Side-chain swaps in a nanobody against a FimD/PapC C-terminal domain

The target is a FimD/PapC C-terminal domain-containing protein from Providencia, possibly just one domain of it. The site is built mostly from beta strands and neighbouring loops, and offers charged groups, nonpolar side chains and exposed backbone. The binder is a nanobody of 114 residues, numbered sequentially along the chain.

Target sequence: MVLVHFPVKRGKRSFFTIRLADGKLAPFGALASLVTEKGELTSNDINVGIINDMGQVYLSGLEPSGTIKLKWGAKQSQQCEFQYQLLETDLNQGFYHVPVICQRKEAL

Starting nanobody: QVQLQESGGGLVQAGGSLRLSCAASGSILSDYGMGWYRQAPGKQREFVAISTEQYKQYAGSVKGRFTISRDNAKNTVYLQMNSLEPEDTAVYYCNVFIGTVDYWGQGTQVTVSA

Here is the predicted structure of the unmutated complex.
């Protein structure tokens, strides 16, 4: 007899609108991943998302603050990061209307 | 529809300071990102700073030297640039982001001489 447990999702959820350092929307199809507190990419599927054609991604399992990495290729010019902070005063905790700027790690 | 006008550019010696202003007109200012990008000759446009009601971001190359601030009553964003270096020479563009829509100013030249 096998018991099946569904994991309980924990943490906050947010949509992000993301732009690159040149002002363009983040690339369609780019992978967005939560970076752990130790600076490693998460292996947790709920902390990973795909950028849509409007530069947006939905992520769940978020702490109130953290770092998100985008990757759409192997070159440093095809990777970037941004820090986020989810504030209690957001009217809709899961949504940011103002874009965050994703920058290469060397430019932070 | 938003119109942006930069001012405060000019020529300054290395180590000096300038303050850029961007006055916005039209229907703006609640929950928008206002900021600055720059473009040096022969280079791609690069992010400098952005301010919202809730946070500020800076390019690493300007952290500690540049400060963005905002006066909502005047519909104006400012960039205080201290400890200027020749590498800061560029046309500086004011910018407003609203979701996926953006507005850009005409640019103001900043030239930093050695």
């Amino acid at each position: 007899m096998v018991l099946v447990h569904f994991p309980v999702k924990r943490g906050k959820r947010s949509f992000f609108t993301i732009r690159l350092a040149d002002g363009k929307l983040a690339p369609f199809g780019a992978l967005a991943s939560l970076v752990t507190e130790k600076g490693e990419l998460t292996s947790n599927d709920i902390n990973v998302g795909i950028i849509n054609d409007m530069g947006q991604v939905y992520l769940s399992g978020l702490e109130p603050s953290g770092t998100i990495k985008l990757k759409w290729g192997a070159k440093q010019s095809q990777q970037c990061e941004f820090q986020y902070q989810l504030l209690e005063t957001d009217l809709n905790q899961g949504f940011y209307h103002v874009p965050v700027i994703c920058q290469r790690k060397e430019a932070l | 529809q938003v119109q942006l006008q930069e001012s405060g550019g000019g020529l300054v010696q290395a180590g000096g300071s300038l303050r850029l202003s961007c006055a916005a007109s039209g229907s703006i200012l609640s929950d928008y990102g206002m900021g600055w990008y720059r473009q040096a000759p022969g280079k791609q446009r690069e992010f400098v700073a952005i301010s919202t009601e809730q946070y500020k971001q800076y390019a690493g190359s300007v952290k500690g030297r540049f400060t963005i601030s905002r006066d909502n009553a005047k519909n104006t964003v400012y960039l205080q640039m201290n400890s200027l270096e020749p590498e800061d020479t560029a046309v500086y563009y004011c910018n407003v982001f609203i979701g996926t829509v953006d507005y850009w100013g005409q640019g103001t030249q900043v030239t930093v001489s050695a």

All structures and binding effects here come from computed models of the complex, and none is measured.

At the outset, the nanobody's CDR2 loop runs along the target from V98 to Q103, and its CDR3 loop gathers around target R19. Framework residues Y37, R45 and F47 meet the target loop from A21 to G23. Each mutant is built on the running best and compared with it.

1. The first mutant swaps F to I at position 97 and D to N at position 102, both in CDR3. Its predicted binding strength is lower than that of the starting design. F97 lies against target R19 and P99, whereas the smaller isoleucine reaches only P99. Neutral N102 hydrogen-bonds to the backbone of target G23 but cannot keep the aspartate's salt bridge to R19. A looser hold on that arginine is a plausible cause.

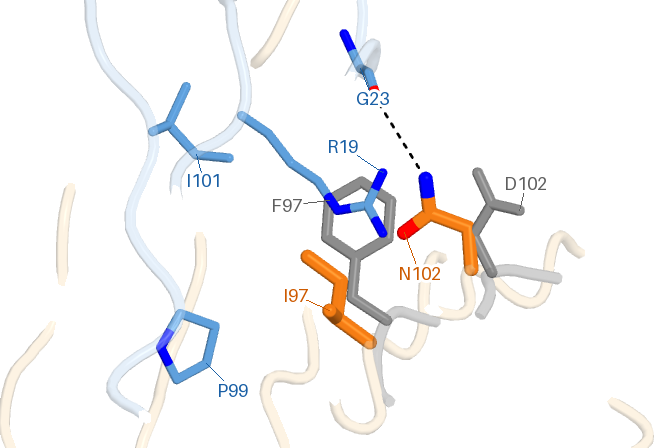
F to I at position 97 and D to N at position 102 near target R19, G23 and P99, with old side chains gray, new ones orange and target residues blue. The close-ups each come from a single predicted structure, whose polar contacts are dashed; the description keeps to bonds found in a majority of the models.

2. Next come Q to F at position 57 and Y to V at position 58, in CDR2. From what the model says, they likely diminish binding greatly, and no reliable complex emerges. In the running best, Q57 hydrogen-bonds to the backbone of target I101, while the main chain of Y58 bonds to target Q103. Phenylalanine has no polar group to replace the glutamine amide, though either swap could be responsible.

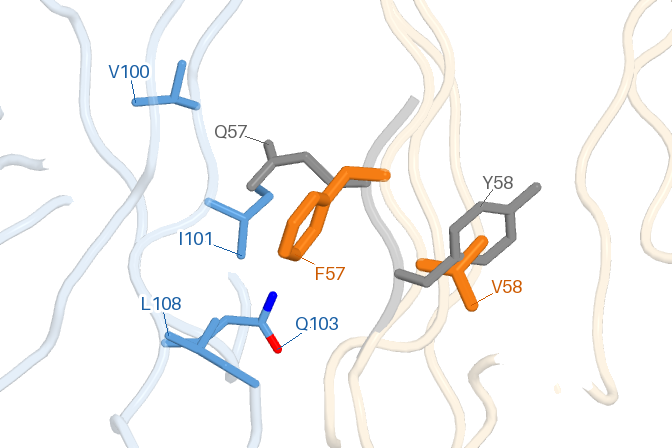
Q to F at position 57 and Y to V at position 58, laid onto the earlier pose near target V100, I101 and Q103.

3. This mutant carries A to Y at position 59 in CDR2 and V to L at position 101 in CDR3. Predicted affinity goes up. Both old residues only graze the target. Y59 now rests on target A107, and the backbones of binder L101 and G99 hydrogen-bond to target R19, while D102 loses its salt bridge there. The new contacts apparently outweigh that loss, and both swaps enter the running best.

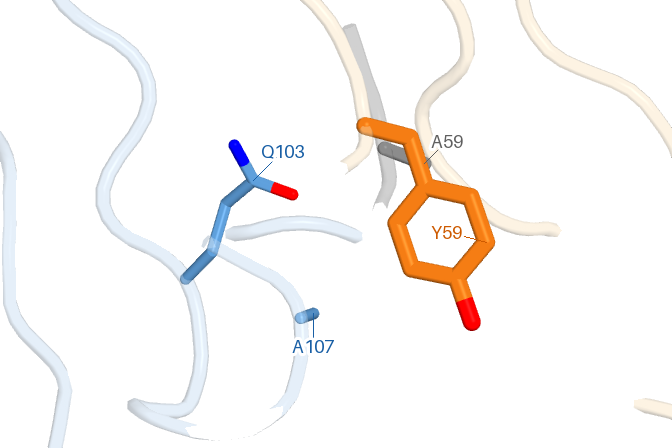
A to Y at position 59 beside target Q103 and A107.

4. The swaps are Q to Y at position 54 in CDR2 and F to T at position 97 in CDR3. Against the running best, the mutant is predicted to bind more weakly. Y54 touches target L87 and Y96 just as glutamine does. T97 keeps target P99 but gives up R19 and I101. The binder's G99 and L101 also lose their bonds to R19, although the D102 salt bridge returns. The phenyl ring may help seat the whole loop.

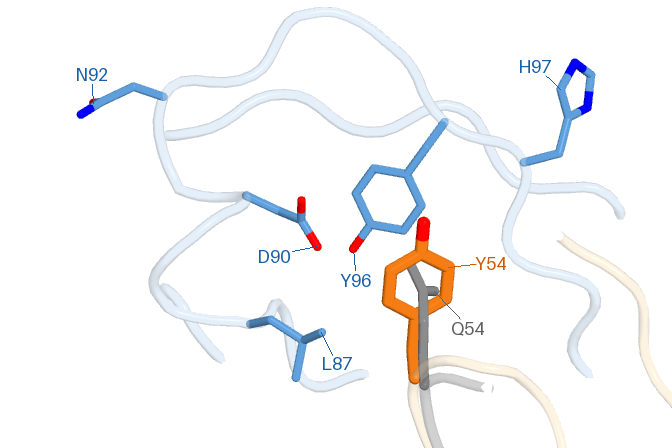
Q to Y at position 54 near target L87, D90 and Y96.

5. With G to L at position 33 in CDR1 and Y to W at position 55 in CDR2, the computed mutant probably binds far less strongly. The model cannot place it with confidence. G33 sits at the fringe of target P99, and Y55 covers target V98 and V100 while bonding to the P99 backbone. Both replacements add bulk near the same strand, so crowding is a reasonable guess.

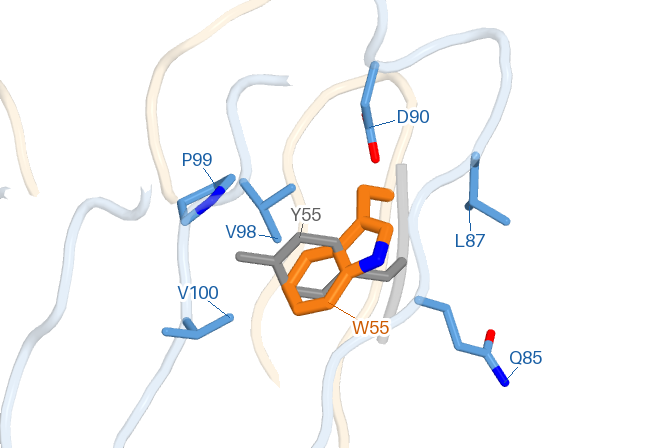
Y to W at position 55 near target V98, P99 and V100.

6. Should the binder carry Q to L at position 54 and Q to I at position 57, its affinity is expected to fall steeply. No dependable binding mode remains. Q54 normally leans on target L87 and Y96, and Q57 on target V100 and I101. Those nonpolar neighbours might seem to invite aliphatic side chains, but isoleucine, like phenylalanine earlier, cannot hydrogen-bond to the I101 backbone.

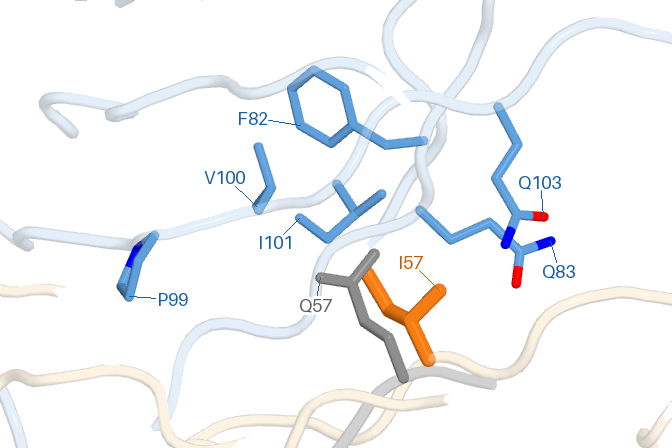
Q to I at position 57 near target V100, I101 and Q103.

7. In CDR3, the swaps are G to D at position 99 and D to G at position 102. Modelled binding strength is far lower than for the running best. The G99 backbone bonds to target R19 and H97, whereas D99 merely brushes target T17 and R19. Position 102 makes little contact either way. Binder L101 also loses its bond to R19, and R45 its bond to target D22. An acid near an arginine is evidently no guarantee of a salt bridge.

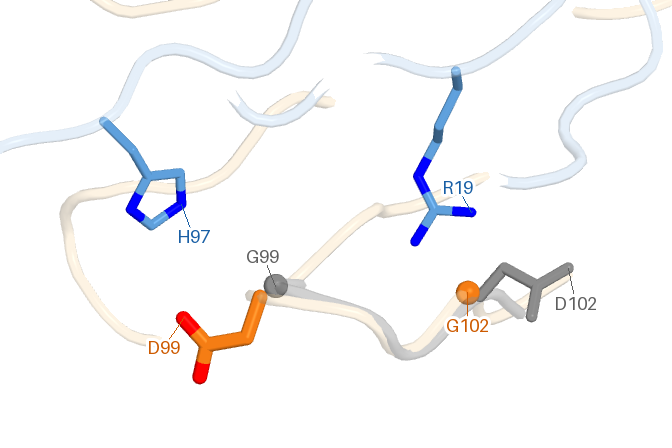
G to D at position 99 and D to G at position 102 near target R19 and H97.

8. This mutant combines Y to I at position 55 with T to Q at position 100. The model suggests a severe drop in binding and settles on no clear arrangement. Isoleucine lacks the hydroxyl with which Y55 can bond to the backbone of target P99. Glutamine is longer than T100, which fits against target L25 and M54 while its main chain holds R19. The two effects cannot be separated.

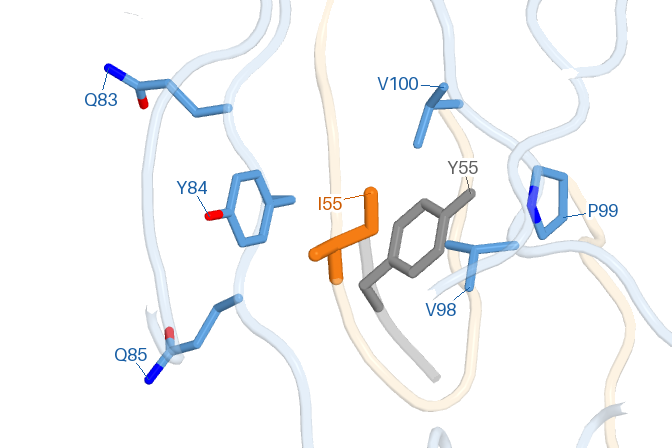
Y to I at position 55 near target V98, P99 and V100.

9. Here the swaps are Y to S at position 32 in CDR1 and I to Y at position 50 in CDR2. Predicted affinity goes down sharply. S32 loses the tyrosine's faint touch on target V98, Y50 meets target I101 as isoleucine does, and binder Q54 gains contact with target D90. These small differences do not explain so large a drop.

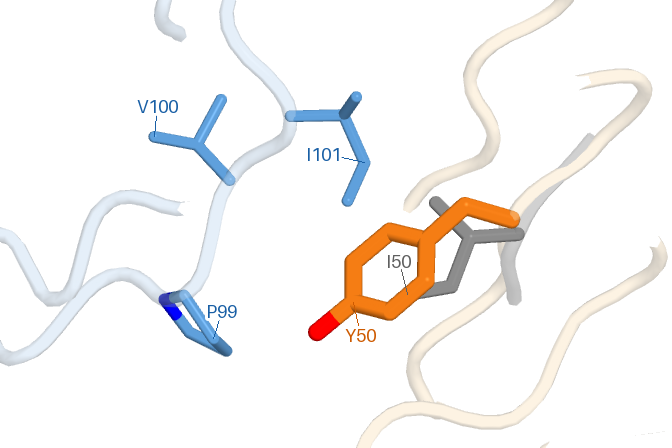
I to Y at position 50 near target P99, V100 and I101.

10. Take Q to G at position 54 together with G to N at position 99. Set against the running best, this mutant binds much more weakly in the prediction, with no trustworthy placement. Glycine at 54 removes the side chain that meets target L87 and Y96. Asparagine at 99 adds one where the binder's backbone approaches target R19 and H97, an approach that may need glycine's small size or flexibility.

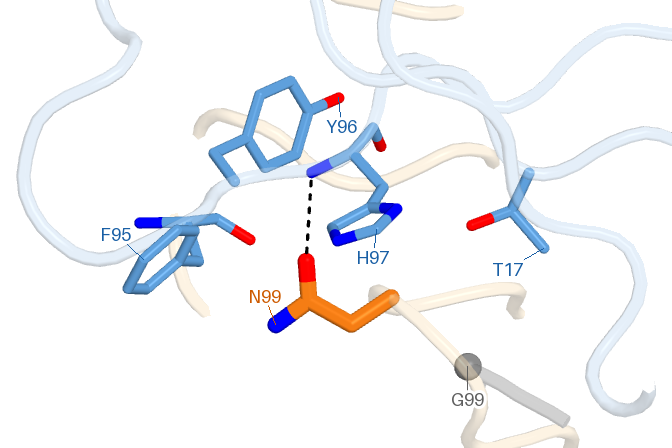
G to N at position 99 near target T17, Y96 and H97.

11. With Y to Q at position 55 and T to P at position 100, the modelled mutant probably binds more strongly. Q55 trades the tyrosine's contacts with target V98 to V100 for a hydrogen bond to the backbone of target Q83. P100 keeps the main-chain bond to target R19 and the contact with target M54, though not L25. Binder Q54 reaches target V98, and D102 regains its salt bridge to R19. Proline may stiffen CDR3 in a useful shape, but the credit belongs to the pair, and both join the running best.

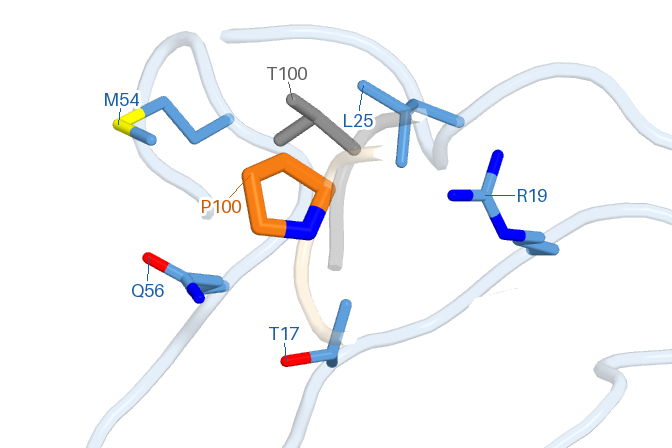
T to P at position 100 near target R19, L25 and M54.

12. Should CDR2 carry T to S at position 52 and Y to E at position 58, computed affinity will fall a long way. Serine still touches target P99, as threonine does. E58, however, loses the main-chain bond to target Q103, and binder Y59 and G60 both let go of target A107. The tyrosine at 58 may support this stretch of backbone in its binding position.

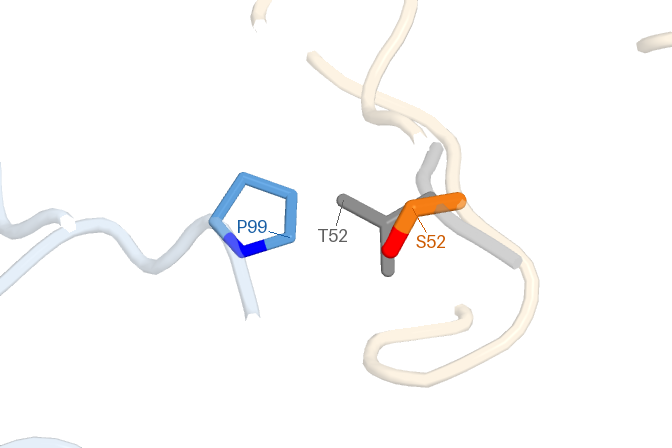
T to S at position 52 beside target P99.

13. The next swaps are P to M at position 100 and D to W at position 102. Predicted binding strength is much lower than for the running best, and the docking becomes unreliable. Methionine gives up the rigidity of the proline beside target M54, and tryptophan puts a large neutral ring in place of the charge that pairs with target R19. Either could unsettle CDR3.

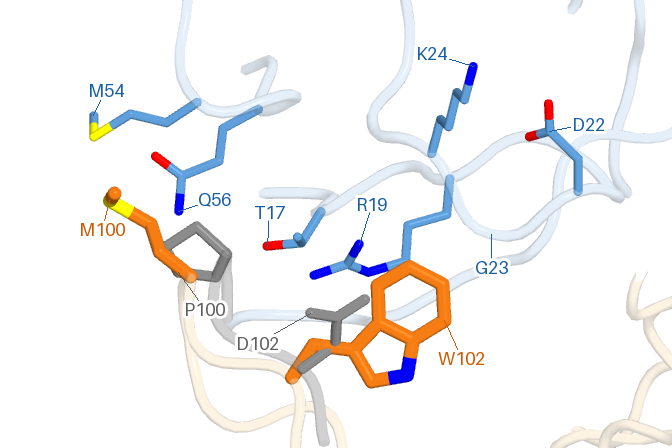
P to M at position 100 and D to W at position 102 near target R19, G23 and M54.

14. This mutant has E to R at position 53 and Y back to A at position 59. According to the model, it likely enhances binding. E53 scarcely reaches target L87, but R53 forms a salt bridge with target D90, and binder Q55 gains contact with target Y84. A59 gives up the tyrosine's packing on target A107. Placing a positive charge near D90 is the likeliest source of the gain, and both swaps pass into the running best.

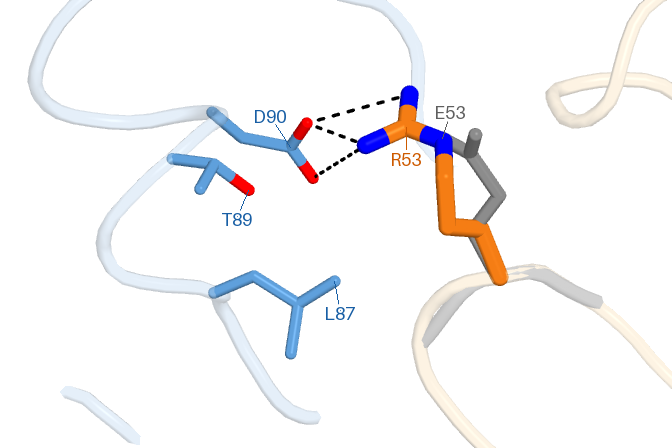
E to R at position 53 near target L87, T89 and D90.

15. For G to K at position 99 with P to M at position 100, predicted affinity goes down. K99 loses the glycine's backbone bond to target R19 and brings a like charge near it. M100 keeps target R19 and M54 but drops L25. Elsewhere, binder F97 gains target T17, while Y37 loses target A21 and Q55 loses target Y84. Acidic, neutral and basic replacements for G99 have all appeared in poorer mutants, which points to shape more than charge.

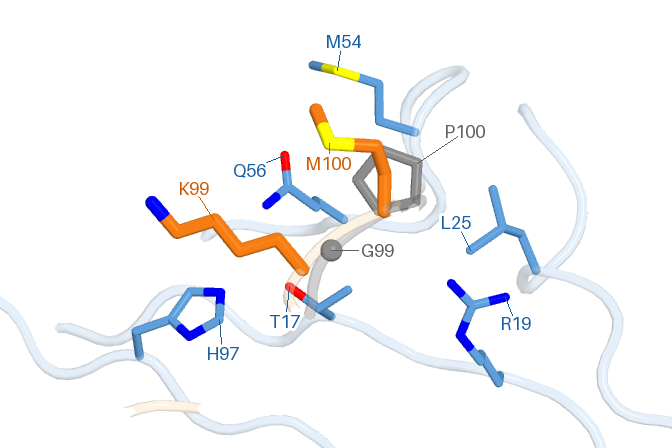
G to K at position 99 and P to M at position 100 near target R19, L25 and M54.

16. The swaps are F to T at position 97 and D to T at position 102. Compared with the running best, the mutant is expected to bind far more weakly, and its position on the target is uncertain. Threonine can neither span target R19, P99 and I101 as F97 does nor supply the charge of D102. Removing both side chains probably leaves R19 poorly held.

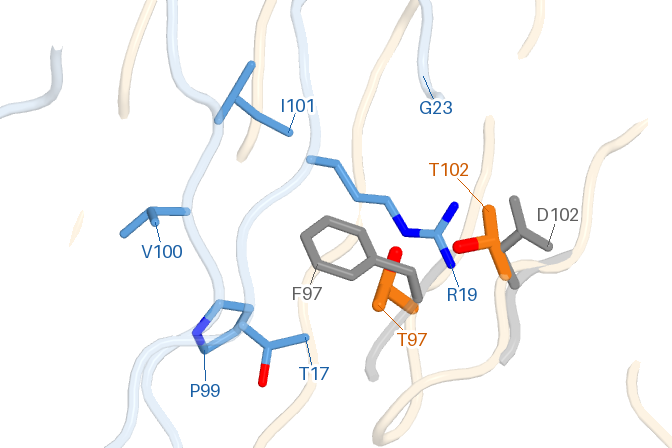
F to T at position 97 and D to T at position 102, laid onto the earlier pose near target R19, P99 and I101.

17. With R to V at position 53 and Y to D at position 58, the predicted mutant probably binds much less strongly. The salt bridge to target D90 and the main-chain bond to target Q103 both vanish, and the nanobody shifts. Binder Y37 leaves the target loop from A21 to G23, and new contacts, including a bond from Q54 to the backbone of target Q85, apparently fail to compensate.

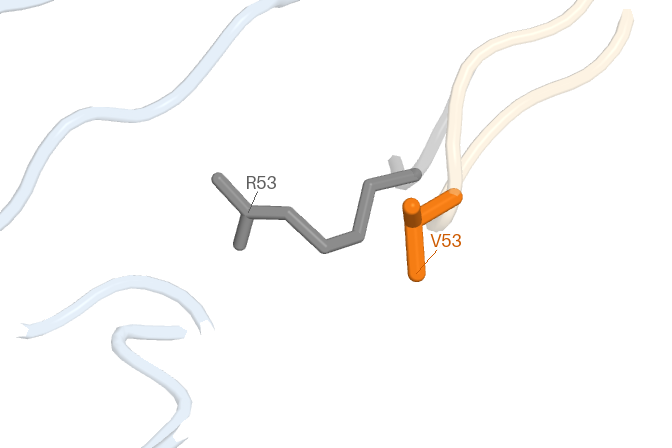
R to V at position 53, with the old binder laid onto the new pose.

The best design overall is mutant 14, with a confidently modelled interface and far better predicted binding than the start. It retains E to R at position 53, Y to Q at position 55, T to P at position 100 and V to L at position 101.

Final nanobody: QVQLQESGGGLVQAGGSLRLSCAASGSILSDYGMGWYRQAPGKQREFVAISTRQQKQYAGSVKGRFTISRDNAKNTVYLQMNSLEPEDTAVYYCNVFIGPLDYWGQGTQVTVSA

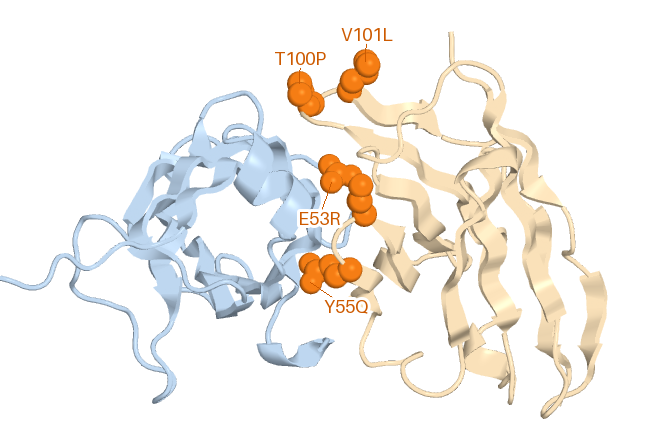
The whole final complex, with the target pale blue, the binder pale orange and side chains that differ from the start as orange spheres.

For this target, the predictions favor a CDR3 that surrounds target R19. It uses an aromatic ring at 97, glycine at 99 and a compact proline at 100, the latter two bonding through their backbone. Aspartate at 102 adds a salt bridge, although one improved mutant does without it.

In CDR2, they favor a positive charge at 53 for target D90 and glutamines at 54, 55 and 57, which hydrogen-bond to target D90 and the backbones of target Q83 and I101. Tyrosine is preferred at 58 and isoleucine at 50, while 59 accepts alanine or tyrosine. Framework Y37, R45 and F47 hold the target loop from A21 to G23, and G60 bonds to target A107.

The predictions argue against adding a side chain at 99, shrinking F97, placing an acid at 58, or exchanging the CDR2 glutamines for nonpolar residues. Because every mutant carries two swaps, these preferences are inferences, firmest where several mutants agree.